Designing a minibinder against a histidine triad domain protein

The target was a histidine triad domain protein from Eubacteriales, possibly a single domain of it.

Target sequence: MDDCIFCQITAGKFGTEMMYEDDCLAVFKDLHPQARIHWLIVPKKHYKDIVALSHDTEGQQIFAHLLNVLPKIAALAGIDTTGFRLVNNCGSDAGQTVGHVHFHLLGGEVLPF

Starting minibinder sequence: GYSRKQLFLIYHFFYNKWLREKGLEELEVSDEEAENSDELYEKFKKGMEEYGKKHPEETSYFLGQ

In silico complex, binder last:
């Protein structure tokens, strides 16, 4: 989507450093980290939120792929053994700020509630 | 974080988004301008800040709002 900042980031338009990247996911650091590790796991295909993702067969396959590679991503972050939190915020009440589905990977310290 | 050139590209993206919202044509820039134009850099930075006042959900990832 030309109007979507995460579509542009995941397409490489801004030269963002990727902590992990494959055909359907891009992983990069949150600019305002809430923990020692705070990465964003972002599907390259545009879905506005996880509900939109869930209603599309390709979206479901992307989510299954995320599950498959999540241990590798956590290991790259150095938090696979110490523990991590995976968060999706859907909608304004949950604090979703960018209208492109993304998941927060948090860890590297004891996390508050 | 982002280098100065990367920030230029990000500011330009939001500046053009603001122009499209107003029904105006996007402003194209050359690679040389993106590397070297302090005038455009500041123009685009200010435009993104103004755009962010109306669209904080879109800009908060970069502006920290």
């Amino acid at each position: 989507m030309d109007d979507c900042i995460f579509c542009q980031i995941t397409a490489g338009k801004f030269g963002t450093e990727m902590m992990y990247e494959d055909d359907c996911l891009a992983v990069f650091k949150d600019l305002h980290p809430q923990a020692r590790i705070h990465w964003l796991i972002v599907p390259k295909k545009h879905y506005k939120d996880i509900v939109a993702l869930s209603h599309d067969t390709e979206g479901q396959q992307i989510f299954a792929h995320l599950l498959n590679v999540l241990p590798k991503i956590a290991a790259l972050a150095g938090i696979d053994t110490t523990g991590f939190r995976l968060v999706n915020n859907c909608g304004s009440d949950a604090g979703q700020t960018v209208g492109h589905v993304h998941f927060h990977l948090l860890g590297g310290e004891v996390l508050p509630f | 974080g982002y280098s100065r050139k990367q920030l230029f590209l990000i500011y330009h993206f939001f500046y053009n988004k603001w122009l499209r919202e107003k029904g105006l044509e996007e402003l194209e820039v050359s690679d040389e301008e993106a590397e070297n134009s302090d005038e455009l850099y500041e123009k685009f930075k200010k435009g993104m800040e103004e755009y962010g006042k109306k669209h904080p959900e879109e800009t908060s990832y970069f502006l920290g709002q």

All structures and outcomes were computed rather than measured, so each statement about binding is a prediction from a modeled interface score.

1. The first variant put leucine in place of the binder's Tyr2 and glutamine in place of its Glu57. It was predicted to bind worse than the starting design, which remained the running best. Tyr2, in a loop, had hydrogen-bonded to the target's Thr16 and rested against both that residue and Leu31. Leucine, lacking a hydroxyl, kept only Leu31, while Gln57 met the target's Thr97 as glutamate had. Losing Thr16 was a plausible cause, though the replacements were not separated.

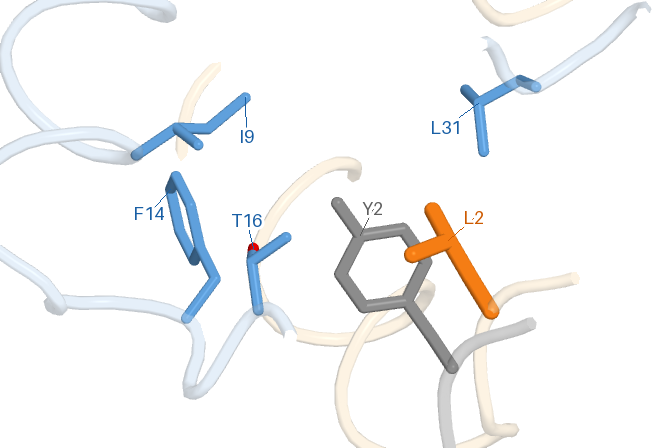
Leucine (orange, the new side chain) in place of Tyr2 (gray, the old), with target residues Ile9, Phe14, Thr16 and Leu31 (blue). The close-ups each come from a single predicted structure, whose polar contacts are dashed; some don't hold up in repeat predictions, and the text doesn't count them.

2. With threonine in place of the binder's Phe62, predicted binding was far weaker. The phenyl ring had extended from the fourth helix onto the target's Ile5, Ile9 and Leu31, and without it the binder could not be placed reliably. Threonine was probably too short and too polar to cover this hydrophobic patch.

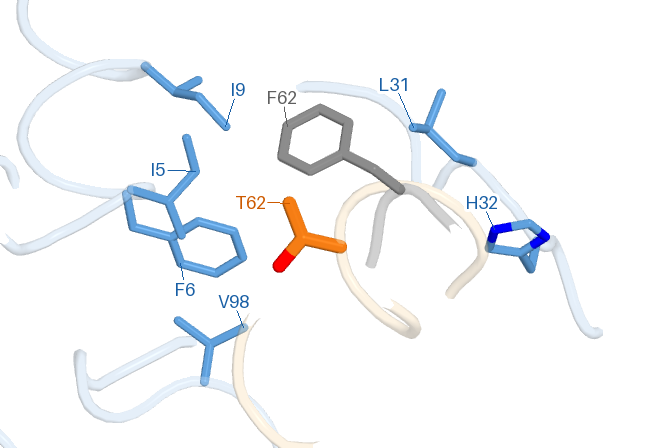
Threonine in place of Phe62, overlaid on the earlier design's pose, with target residues including Ile5, Ile9 and Leu31.

3. A variant with arginine in place of Gln6 and aspartate in place of Glu57 was inferior by the score. Arg6, on the first helix, preserved glutamine's hydrogen bonding to the backbone of the target's Phe14 and Gly15, but Asp57 only grazed the target around Thr97. Elsewhere, the binder's Tyr2 lost the target's Thr16, and its Tyr61 switched a hydrogen bond from the backbone of the target's Lys29 to that of Leu31 and came against His32. These shifts suggested an altered seating, for which either replacement could have been responsible.

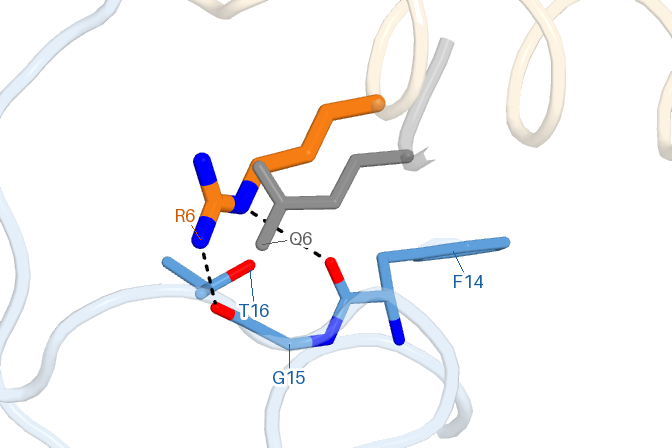
Arginine in place of Gln6, with the target's Phe14, Gly15 and Thr16.

4. Methionine in place of Leu63 left predicted binding essentially unchanged, and the starting design was kept. Both side chains only brushed the target's His32 from the fourth helix. With so little contact, exchanging one hydrophobic residue for another apparently mattered little.

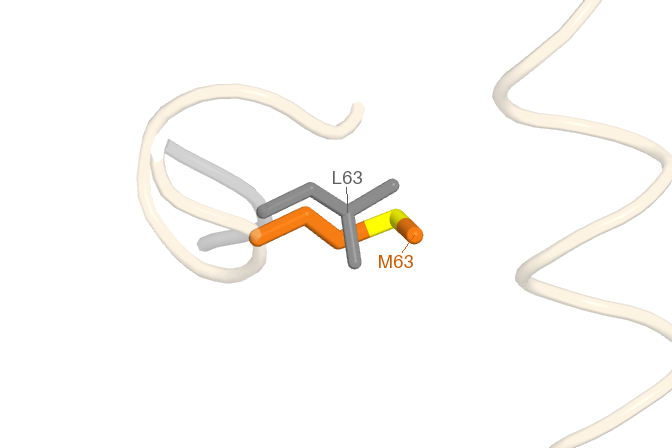
Methionine in place of Leu63, with no target residue near enough to be drawn.

5. Arginine in place of Phe13, together with isoleucine in place of Tyr61, was predicted to bind far worse. No dependable model of the complex emerged. Phe13, on the first helix, had lain across the target's Asp3, Ile5, Gln8 and Phe14. Tyr61 had nestled among the target's Phe6, Phe28, Asp30, Leu31 and Leu40 and hydrogen-bonded to the backbone of Lys29. Arginine brought charge to a partly hydrophobic surface, and isoleucine lacked tyrosine's reach and hydroxyl, so either might have been damaging.

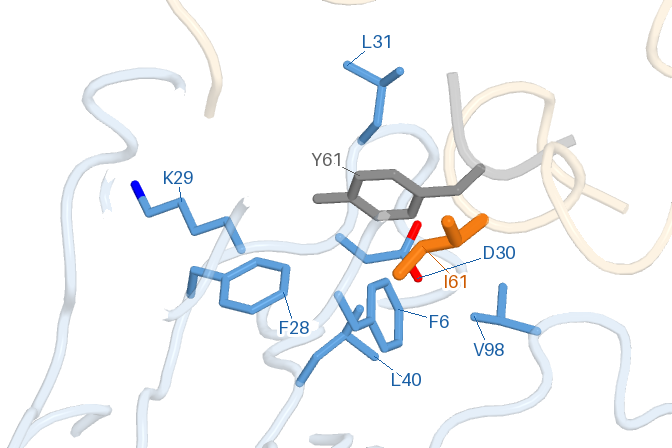
Isoleucine in place of Tyr61, with target residues including Phe6, Phe28, Lys29, Leu31 and Leu40.

6. Valine in place of Ile10 made predicted binding far stronger, and this variant became the running best. Both residues leaned from the first helix against the target's Phe14, so the contacts alone did not explain the gain. Valine is also branched and hydrophobic but one carbon smaller, which may have let the helix settle more comfortably against the ring.

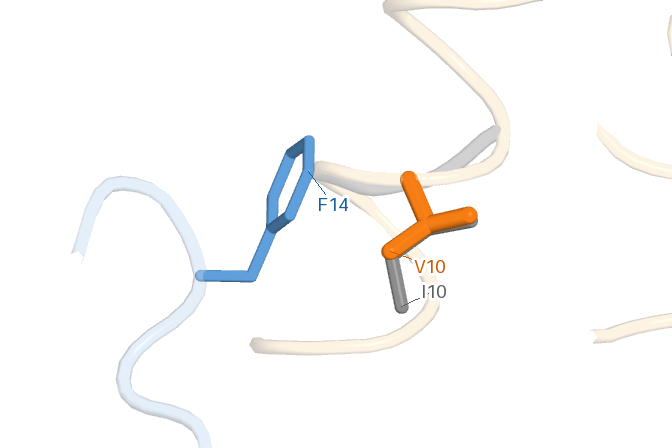
Valine in place of Ile10, with the target's Phe14.

7. On the new running best, isoleucine in place of Tyr2 proved far inferior by the score. Ile2 made no lasting contact with the target, giving up both Thr16 and Leu31, and a new contact between the binder's Phe13 and the target's Asp2 did not compensate. As with leucine earlier, an aliphatic residue seemed unable to supply the length and hydrogen bonding of tyrosine.

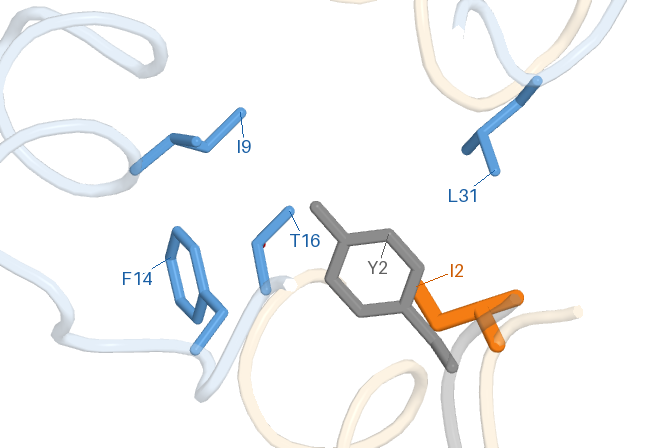
Isoleucine in place of Tyr2, with the target's Ile9, Phe14, Thr16 and Leu31.

8. The next variant had aspartate in place of the binder's Glu21 and lysine in place of its Leu40. It was predicted to bind better, and both replacements joined Val10 in the running best. Neither position, on the first and third helices respectively, touched the target steadily before or after. An effect on the binder's own fold or charge was conceivable, but the contacts offered no explanation.

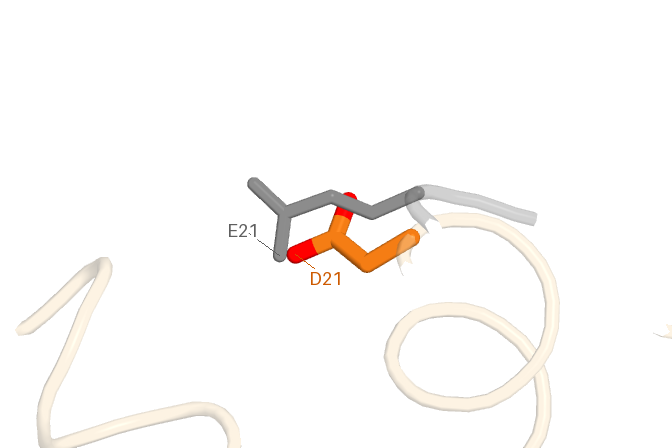
Aspartate in place of Glu21, with no target residue within drawing range.

9. With isoleucine in place of Val10 and arginine in place of Lys22, predicted binding was far weaker than for the running best. Position 10 still met the target's Phe14, and position 22, farther along the same helix, stayed clear of the target. Suspicion fell on isoleucine because it undid an earlier gain, although this pair could not clear arginine.

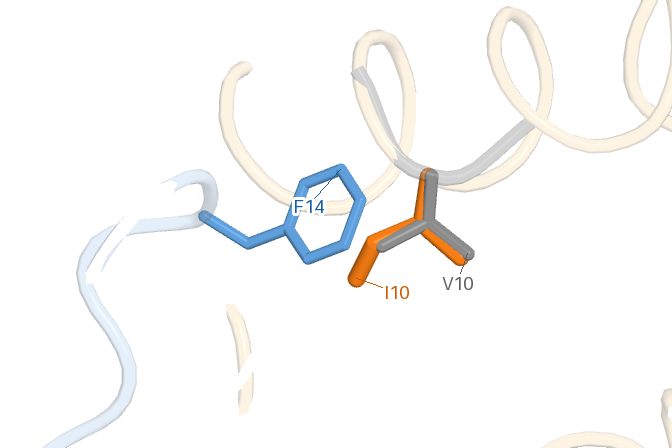
Isoleucine in place of Val10, next to the target's Phe14.

10. Histidine in place of Gln6, combined with leucine in place of Phe13, was predicted to bind far worse. The binder's position on the target became uncertain. Histidine may have been too rigid to reproduce glutamine's hydrogen bonds to the backbone of the target's Phe14 and Gly15. Leucine, though hydrophobic, offered less surface than a phenyl ring to the target's Ile5, Gln8 and Phe14. Their separate costs were unknown.

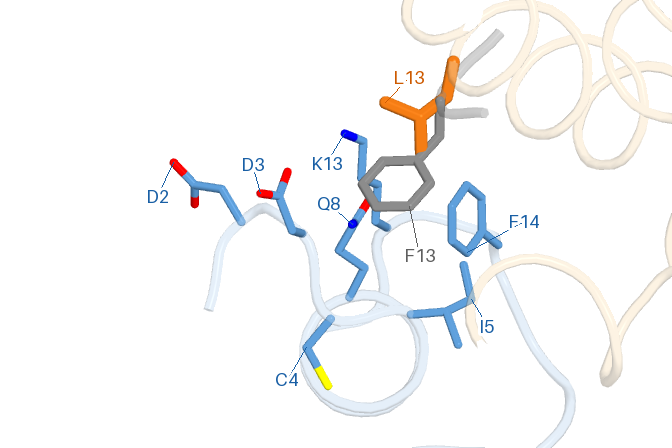
Leucine in place of Phe13, with target residues including Asp3, Ile5, Gln8 and Phe14.

11. A variant carrying glutamate in place of Leu63 and leucine in place of Gly64 was far inferior by the score. The backbone of Gly64, in the terminal loop, had hydrogen-bonded to the target's His32. Now the backbone of Glu63 did so, and Leu64 pressed against the histidine. The binder's Lys17 gained contact with the target's Asp3, but its Glu57 and Ser60 both lost Thr97. The rearranged tail may have displaced the fourth helix.

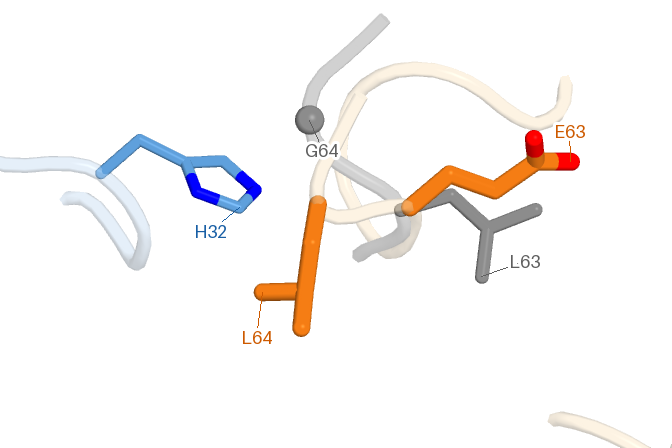
Leucine in place of Gly64 and glutamate in place of Leu63, with the target's His32.

12. Arginine in place of Lys17 weakened predicted binding. Lysine, on the first helix, had hydrogen-bonded to the backbone of the target's Asp3, whereas arginine lay against that residue and formed a salt bridge with it. However, the binder's Phe13 lost Asp3, and its Glu57 and Ser60 lost the target's Thr97. The bulkier cation may have made its ion pair at the expense of the overall fit.

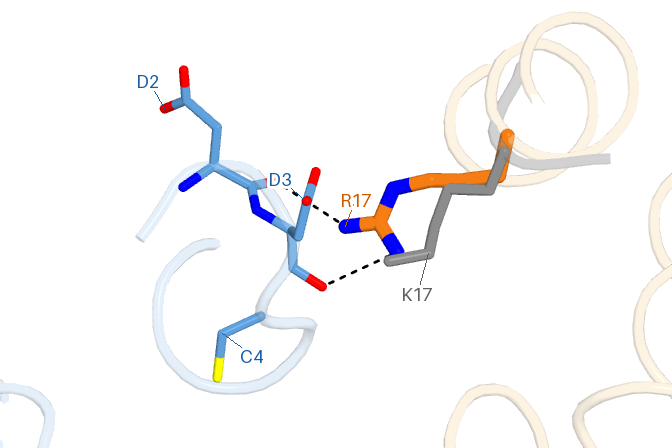
Arginine in place of Lys17, with the target's Asp2, Asp3 and Cys4.

13. For arginine in place of Tyr2 with methionine in place of Phe62, predicted binding was far weaker. No trustworthy arrangement of the two proteins was found. The variant removed the tyrosine that had engaged the target's Thr16 and Leu31, and the ring that had covered Ile5, Ile9 and Leu31. Each position had already suffered from losing its aromatic residue, so both replacements could have contributed.

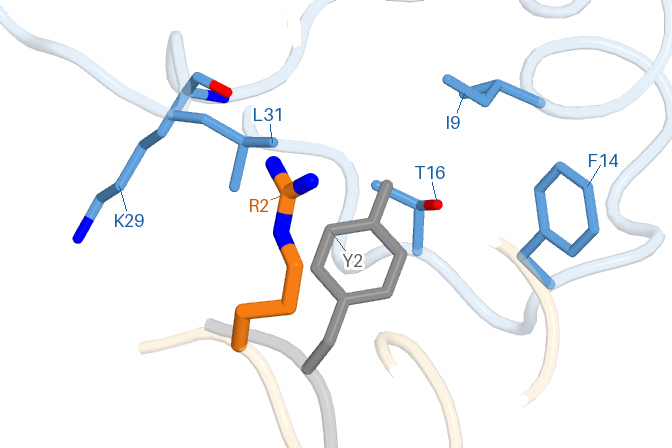
Arginine in place of Tyr2, with target residues including Thr16, Lys29 and Leu31.

14. Aspartate in place of Gln6, paired with isoleucine in place of Val10, was predicted to bind far worse. Asp6 touched the target's Phe14 but made neither of glutamine's hydrogen bonds, consistent with a shorter side chain whose carboxylate cannot donate to backbone carbonyls. Ile10 met Phe14 as valine had. Since isoleucine was already suspect, the cost of aspartate could not be judged.

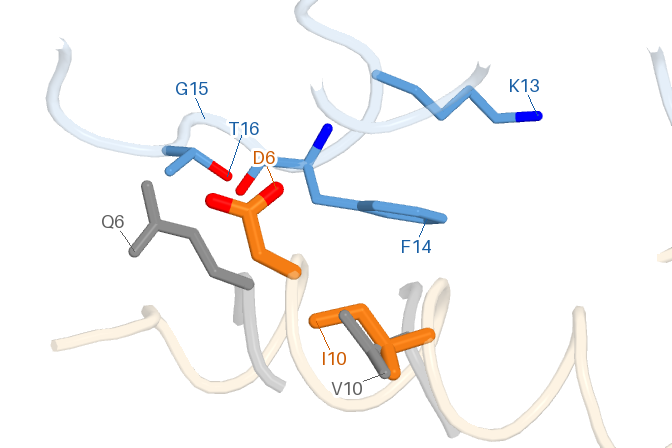
Aspartate in place of Gln6 and isoleucine in place of Val10, with the target's Lys13, Phe14, Gly15 and Thr16.

15. Isoleucine in place of Val10, this time alone, was far inferior by the score. Its partner was still the target's Phe14, so the difference presumably lay in the closeness of the fit. This isolated replacement showed that isoleucine could by itself account for large losses like those of variants 9 and 14.

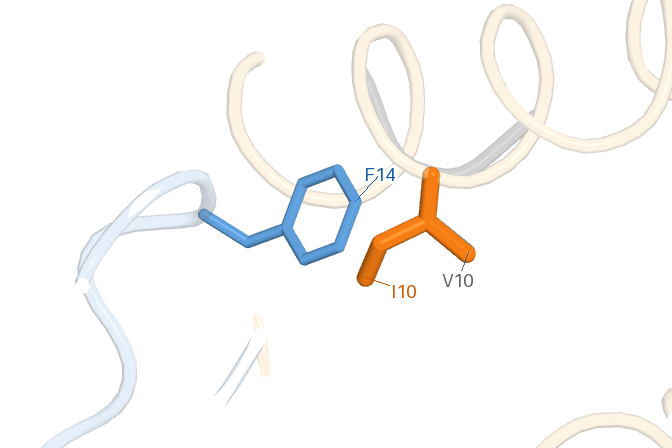
The single replacement of Val10 by isoleucine, with the target's Phe14.

16. With asparagine in place of Gln6 and lysine in place of Ser60, the binder was predicted to bind worse. The shorter amide touched the target's Phe14 and still hydrogen-bonded to its backbone, but no longer to that of Gly15. Lys60, on the fourth helix, stayed against the target's Thr97 without serine's hydrogen bond. Either missing bond might have explained the decline.

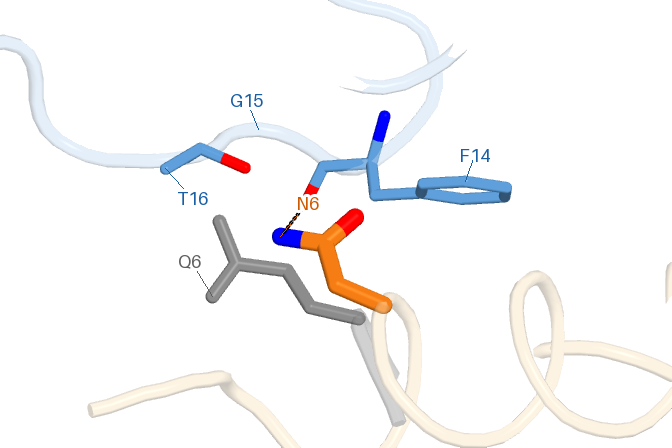
Asparagine in place of Gln6, with the target's Phe14, Gly15 and Thr16.

17. Aspartate in place of Glu33, together with serine in place of Glu57, was superior by the score, and both were carried into the running best. Position 33, on the second helix, had no persistent target contact in either form, and Ser57 rested against the target's Thr97 as glutamate had. A small neutral residue may have suited that spot, but the contacts did not show why the pair helped or which replacement mattered.

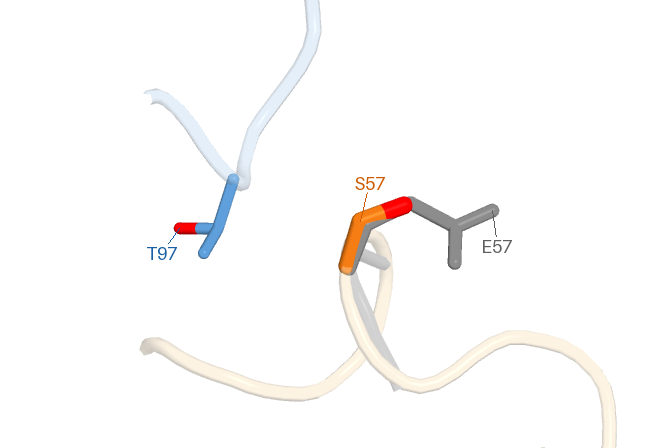
Serine in place of Glu57, with the target's Thr97.

18. Histidine in place of Gly64 gave far weaker predicted binding. It kept the backbone hydrogen bond to the target's His32 and added side-chain contact there, yet the binder's Ser60 no longer lay against the target's Thr97. The earlier variant containing Leu64 had shown the same loss, suggesting that the tail needed glycine's small size or flexibility to leave the fourth helix seated.

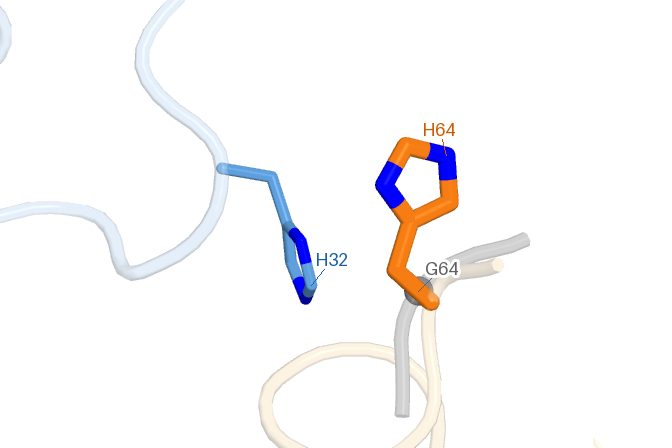
Histidine in place of Gly64, with the target's His32.

The best design overall was variant 17, which differed from the start by Val10, Asp21, Asp33, Lys40 and Ser57. It was predicted to bind far better than the starting design, and its interface was modeled with confidence.

Final sequence: GYSRKQLFLVYHFFYNKWLRDKGLEELEVSDEDAENSDEKYEKFKKGMEEYGKKHPSETSYFLGQ

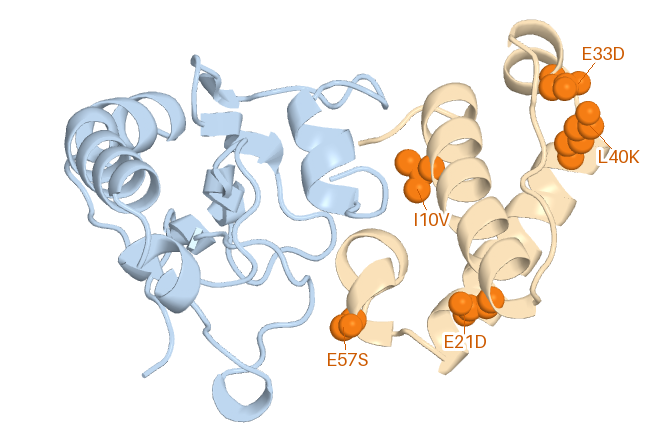
The final complex, with the target in pale blue, the binder in pale orange and the side chains that differ from the start as orange spheres.

The predictions favored a binder that set aromatic side chains on the target's hydrophobic surface. From the fourth helix, Phe62 covered the target's Ile5, Ile9 and Leu31, while Tyr61 lay among Phe6, Phe28, Leu31 and Leu40 and hydrogen-bonded to the backbone of Lys29. From the first helix, the binder's Phe13 and Phe14 met the target's Ile5, and Leu9, Val10 and Phe13 gathered around the target's Phe14. Position 10 called for a compact hydrophobic residue, with valine strongly preferred to isoleucine.

Around this core, the predictions favored polar groups of suitable reach: Tyr2 for the target's Thr16, Gln6 for the backbone of its Phe14 and Gly15, Lys17 for its Asp3, and Ser60, with Ser57 nearby, for its Thr97. Glycine suited position 64, whose backbone met the target's His32. The evidence for positions 6, 13, 57, 60 and 61 came only from paired replacements and was less certain.

The changes to avoid, by these predictions, were removing the aromatic rings at positions 2, 13, 61 or 62 and adding bulk at positions 10, 17 or 64. An added salt bridge or side-chain contact did not improve predicted binding when contacts elsewhere were lost with it.